Biochemist: The target is a DUF4326 domain-containing protein from Halobacteria, with this sequence: MTENESTRVGHCKQDDCSVYIGRGYDGEAMGDVEIGERGWLGNPYPLDDGYSREESIRLFALDLLERIDEDPQFRKALFDIQGETLGCWCHGLDEEEPACHGDVLARAIDAIQKRE

The starting design is a 94-residue minibinder: MSLIKRRIRALALAIGRYNRTGDPADGRRITRVARALNHLIREEPEAASEEAREQVEEFMRFARRHRHRPGSPREEREARRRLRRALLAELRRQ

What does the site look like?

Structural biologist: It is largely acidic. The target's helices contribute Glu55, Asp63, Glu66 and Glu70, along with Leu59, Leu62, Arg58 and Arg67. Its loops add Pro44, Tyr45, Tyr51 and more carboxylates, including Asp32 and Asp49. The structures are computed, and every effect on binding is a computational prediction, not measured in an experiment.

Biochemist: How does the first candidate, H39N in the binder's second helix, fare?

Structural biologist: It is disfavored by the calculation. A smaller amide replaces the imidazole ring, but neither this candidate nor the starting design has a reliable placement on the target, so contacts cannot say why.

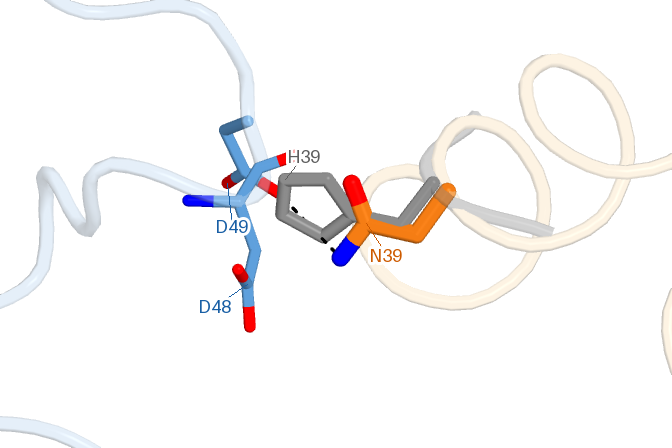
H39N near target Asp48 and Asp49, with the old binder laid onto the new pose, the old side chain gray, the new one orange and target residues blue. Throughout, dashed lines are the polar contacts of just the one model drawn; the text counts only contacts that most of the models share.

Biochemist: What about R32I, in the same helix?

Structural biologist: Predicted affinity is lower than for the starting design. A long cation becomes a branched hydrocarbon, and the binding mode stays uncertain.

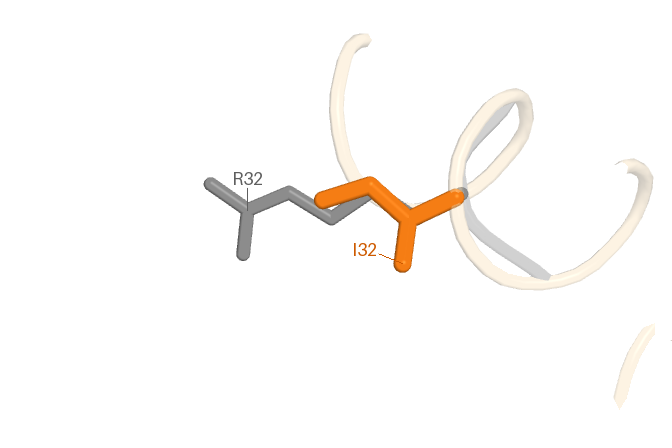
R32I, with the old binder overlaid on the new pose and no target residue near enough to draw.

Biochemist: And R35K, a turn further along?

Structural biologist: It is inferior by the score. Lysine keeps the charge while giving up the guanidinium group, but there is no trustworthy complex in which to interpret that.

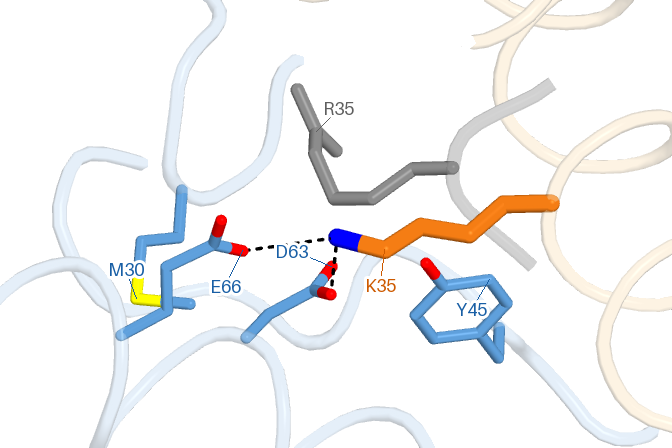
R35K with target Met30, Tyr45, Asp63 and Glu66.

Biochemist: What does H68N do, in a binder loop?

Structural biologist: It is predicted to be damaging. The position stays polar, and with the docking unresolved, the cause is unclear.

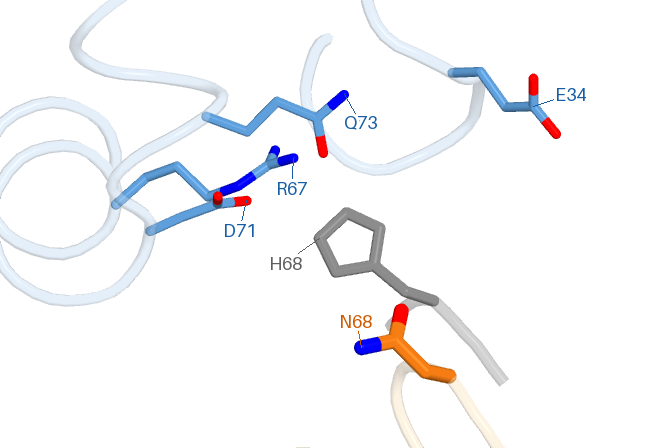
H68N with target Glu34, Arg67, Asp71 and Gln73.

Biochemist: Back in the second helix, how does R32K compare?

Structural biologist: The calculation disfavors it relative to the start. A somewhat shorter cation here still leaves the binder without a well-defined position.

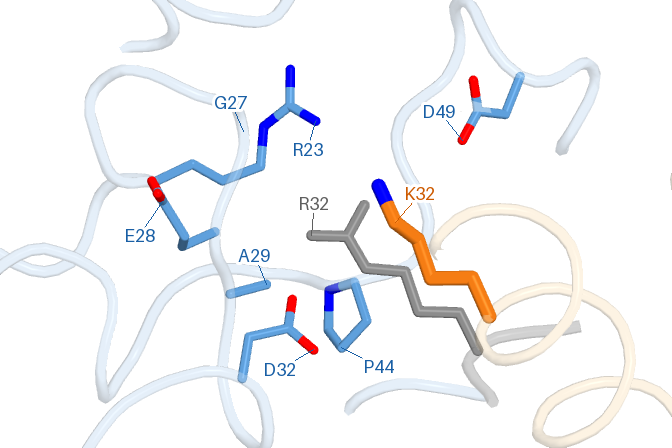
R32K with nearby target residues, including Glu28, Asp32, Pro44 and Asp49.

Biochemist: And H39A?

Structural biologist: Predicted affinity is lower. Alanine suits a helix but removes the ring and its hydrogen-bonding groups. The models are too uncertain to show whether that is the reason.

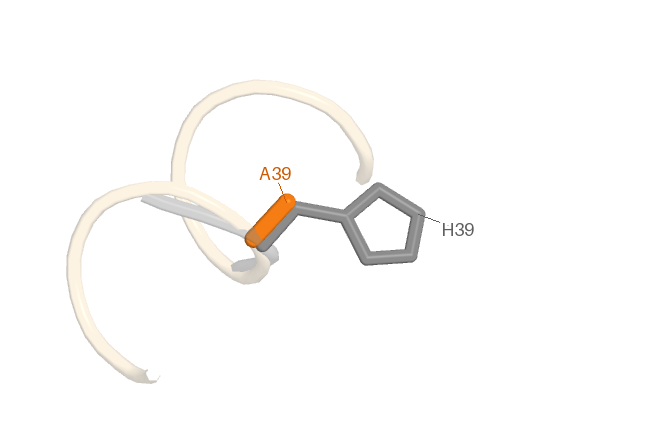
H39A, with the old binder superposed on the new pose and no target residue within drawing range.

Biochemist: What happens with R28P?

Structural biologist: It is inferior to the starting design by the score. Proline removes a charge and a backbone hydrogen-bond donor from the second helix. Either might matter, though no dependable pose supports that inference.

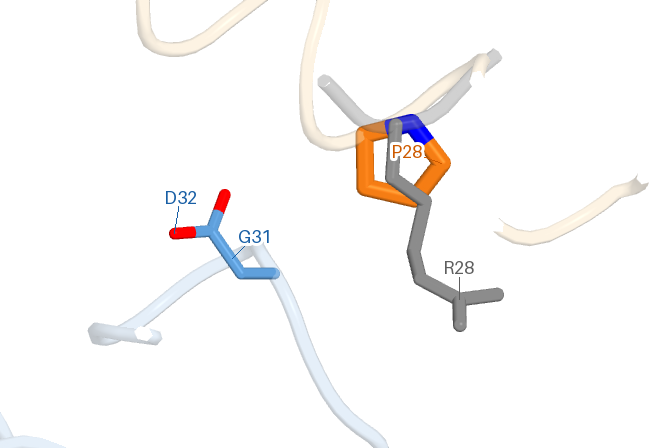
R28P near target Gly31 and Asp32, with the old binder laid onto the new pose.

Biochemist: And R42V, toward the other end of that helix?

Structural biologist: It is disfavored. Valine is uncharged and generally a poorer helix former than arginine, but the complex remains too ill-defined to assign a cause.

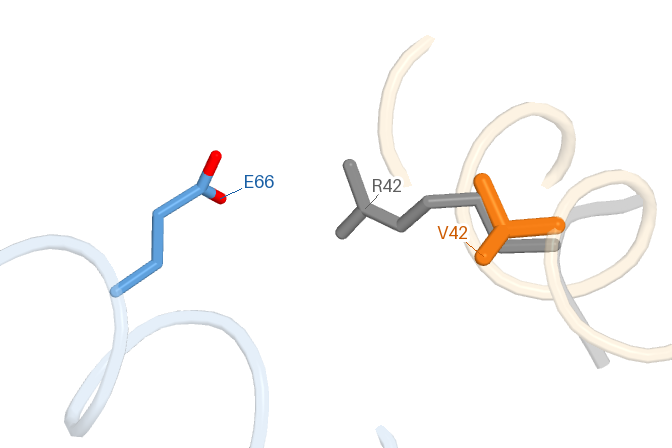
R42V with target Glu66.

Biochemist: What about reversing a charge with R32E?

Structural biologist: That is predicted to be damaging, so the starting design remains the best design so far. A carboxylate may be unwelcome near an acidic surface, but the placement is unsettled, and charge alone cannot explain why lysine also loses here.

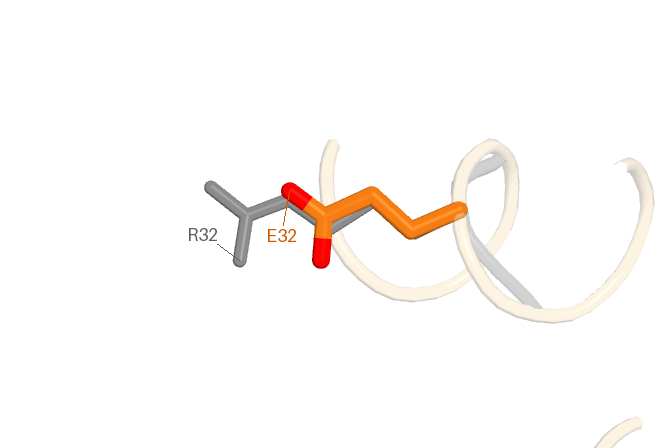
R32E, with the old binder overlaid on the new pose and no target residue close enough to show.

Biochemist: How does R32H fare?

Structural biologist: It is strongly favored by the calculation and becomes the best design so far. Where the arginine version has no credible docking, binder His32 now hydrogen-bonds to target Asp32 and rests against both that residue and target Pro44. Since isoleucine, lysine and glutamate all lose, I infer that this spot suits a compact, flat ring that can pack and hydrogen-bond at once.

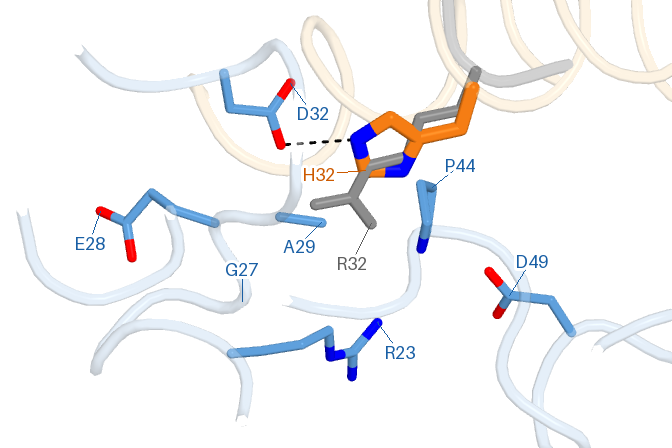
R32H with nearby target residues, including Glu28, Asp32, Pro44 and Asp49.

Biochemist: With R32H carried forward, what does the neighboring V33M do?

Structural biologist: Predicted affinity is higher, and the substitution is kept. Valine and methionine both only graze target Tyr51, so their own contacts do not explain it. Next door, binder His32 gains a hydrogen bond to the backbone of target Pro44. Perhaps replacing a beta-branched residue lets the helix settle differently.

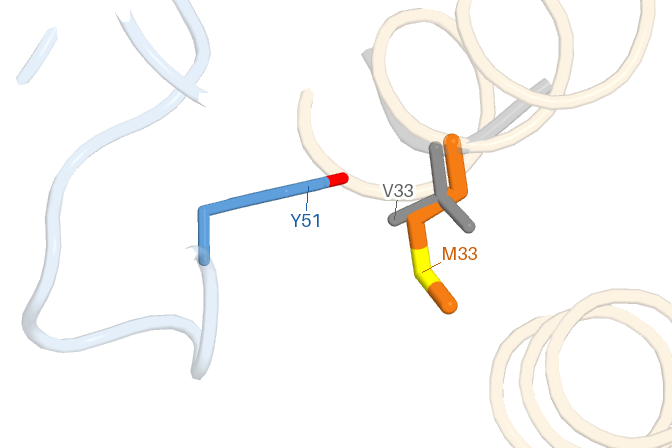
V33M with target Tyr51.

Biochemist: What about adding L13E, in the binder's first helix?

Structural biologist: It is predicted to be tolerated, about level with the best design so far, and is not carried forward. Neither leucine nor glutamate keeps a consistent contact with the target, which may be why so different a side chain matters so little.

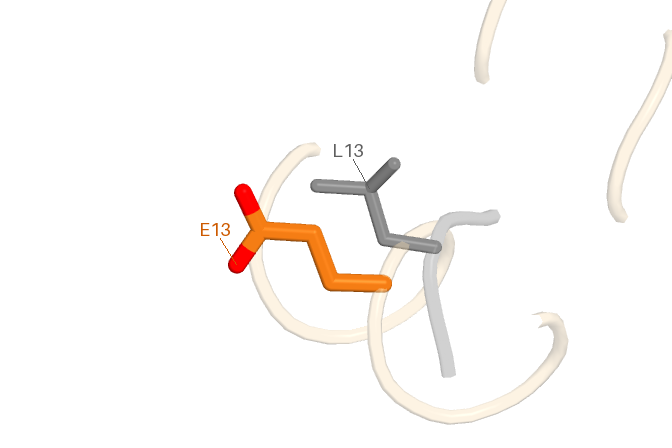
L13E, with no target residue near enough to draw.

Biochemist: And A36G, in the middle of the second helix?

Structural biologist: It is predicted to be advantageous, and joins R32H+V33M. Binder Ala36 lies against target Tyr45 and Leu59, whereas Gly36 makes a backbone hydrogen bond to that tyrosine. Binder Leu40 now meets target Leu59, and binder Leu3 leans on target Glu55. Meanwhile, binder Arg64 loses its salt bridge to target Glu70, and binder Arg67 stops packing against the target's own Arg67.

Glycine usually costs a helix some stability. My inference is that removing the methyl group lets the backbone approach the tyrosine, and that the rearranged interface outweighs the losses.

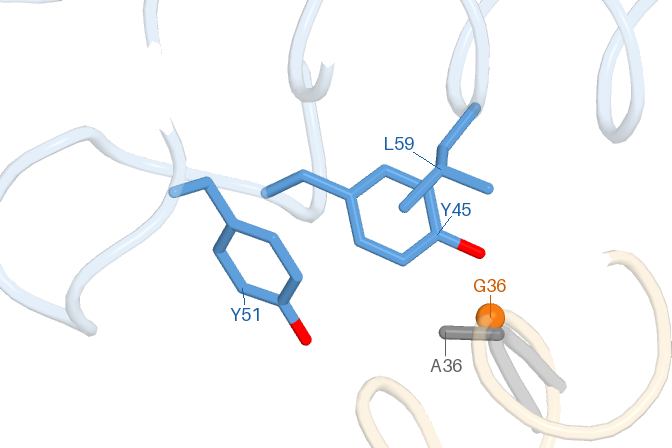
A36G with target Tyr45, Tyr51 and Leu59.

Biochemist: On that background, how does I30V do?

Structural biologist: Predicted affinity is essentially unchanged, so isoleucine stays. This position is in the second helix, but neither side chain engages the target steadily. Binder Met33 picks up a contact with target Asp49, with no evident benefit.

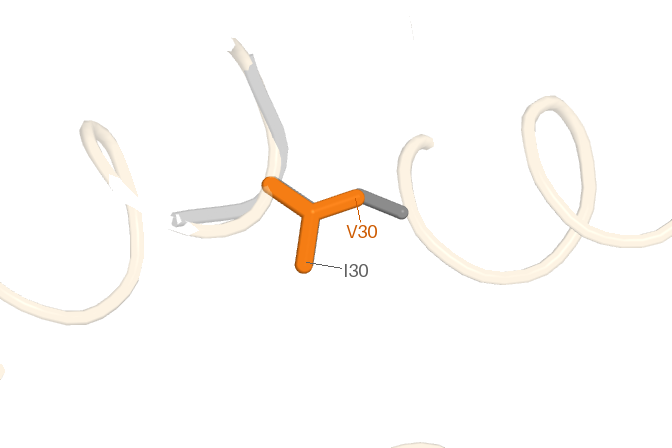
I30V, with no target residue within drawing range.

Biochemist: What about E43A, further along that helix?

Structural biologist: It is predicted to be tolerated, with no real gain, and is not adopted. Binder Glu43 forms a salt bridge with target Arg58, which alanine scarcely reaches. The bridge apparently adds little overall, perhaps because pairing the charges only just repays the cost of taking them from water.

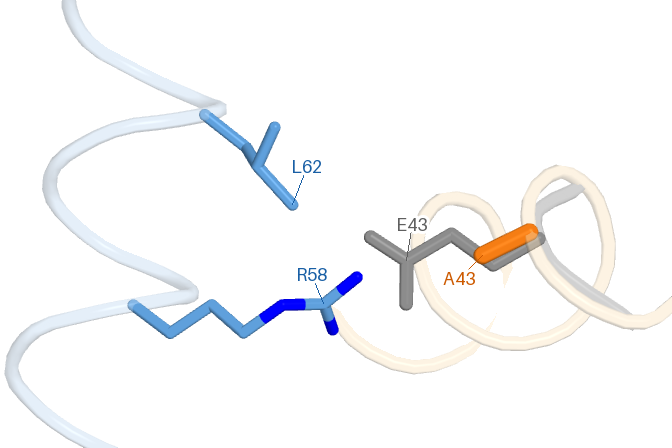
E43A with target Arg58 and Leu62.

Biochemist: And H39M?

Structural biologist: It is far inferior by the score, and the best design so far stands. Binder His39 nestles against target Leu59 and Leu62 and hydrogen-bonds to target Asp63. Methionine touches Leu62 and Asp63 but loses that hydrogen bond and the Leu59 contact. The bond from binder Gly36 to target Tyr45 also disappears, while binder Met33 gains packing against target Asp49.

Asparagine and alanine lose here too, though in a poorly placed binder. Together, the three suggest that the position needs both the ring's shape and its polarity.

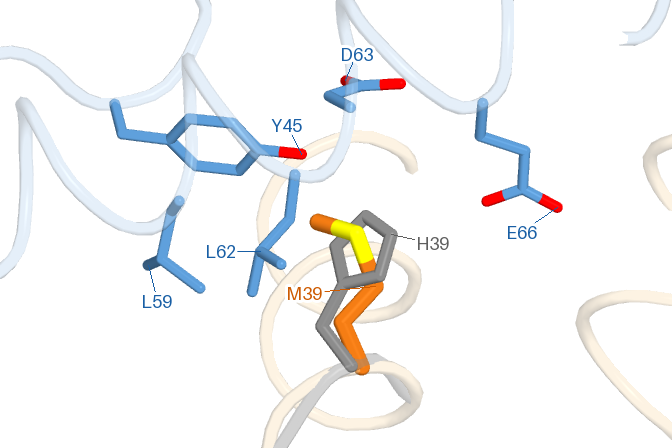
H39M with target Tyr45, Leu59, Leu62, Asp63 and Glu66.

Biochemist: Which design is best overall?

Structural biologist: R32H+V33M+A36G, which has far higher predicted affinity than the start and a confidently modelled interface. Its sequence is: MSLIKRRIRALALAIGRYNRTGDPADGRRITHMARGLNHLIREEPEAASEEAREQVEEFMRFARRHRHRPGSPREEREARRRLRRALLAELRRQ

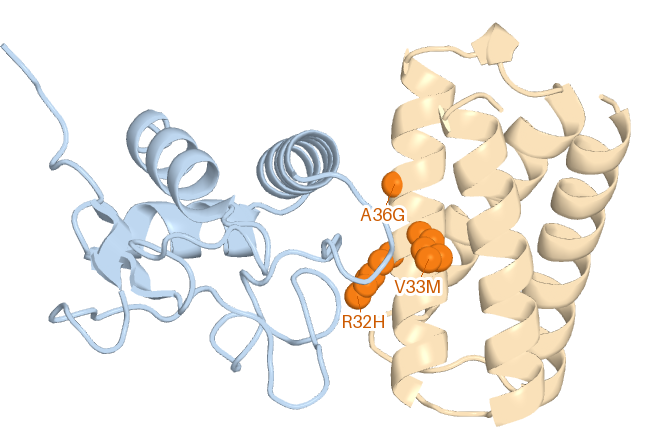
The whole final complex, with the target pale blue, the binder pale orange and the substituted positions of R32H+V33M+A36G as orange spheres.

Biochemist: So what does this target want from a binder?

Structural biologist: The predictions favor an interface carried by the binder's second helix, with a histidine at 32 against target Asp32 and Pro44, and another at 39 against target Leu59, Leu62 and Asp63. Between them, glycine at 36 offers its backbone to target Tyr45, while binder Leu40 covers target Leu59. Methionine is preferred to valine at 33, possibly for an indirect reason.

Around that center, binder arginines meet the target's acids. Arg7 pairs with target Glu55, Arg29 with target Asp49 and Arg42 with target Glu66. Binder Arg28 lies against target Glu28 and Asp32, and binder Arg35 against target Asp63.

Binder positions 13, 30 and 43 accept the one substitution tried at each. The calculations argue against isoleucine, lysine, glutamate or the original arginine at 32, and against asparagine, alanine or methionine at 39. With less structural support, they also discourage proline at 28, lysine at 35 and valine at 42. What they favor is a pair of polar rings with minimal bulk between them, bordered by positive charge.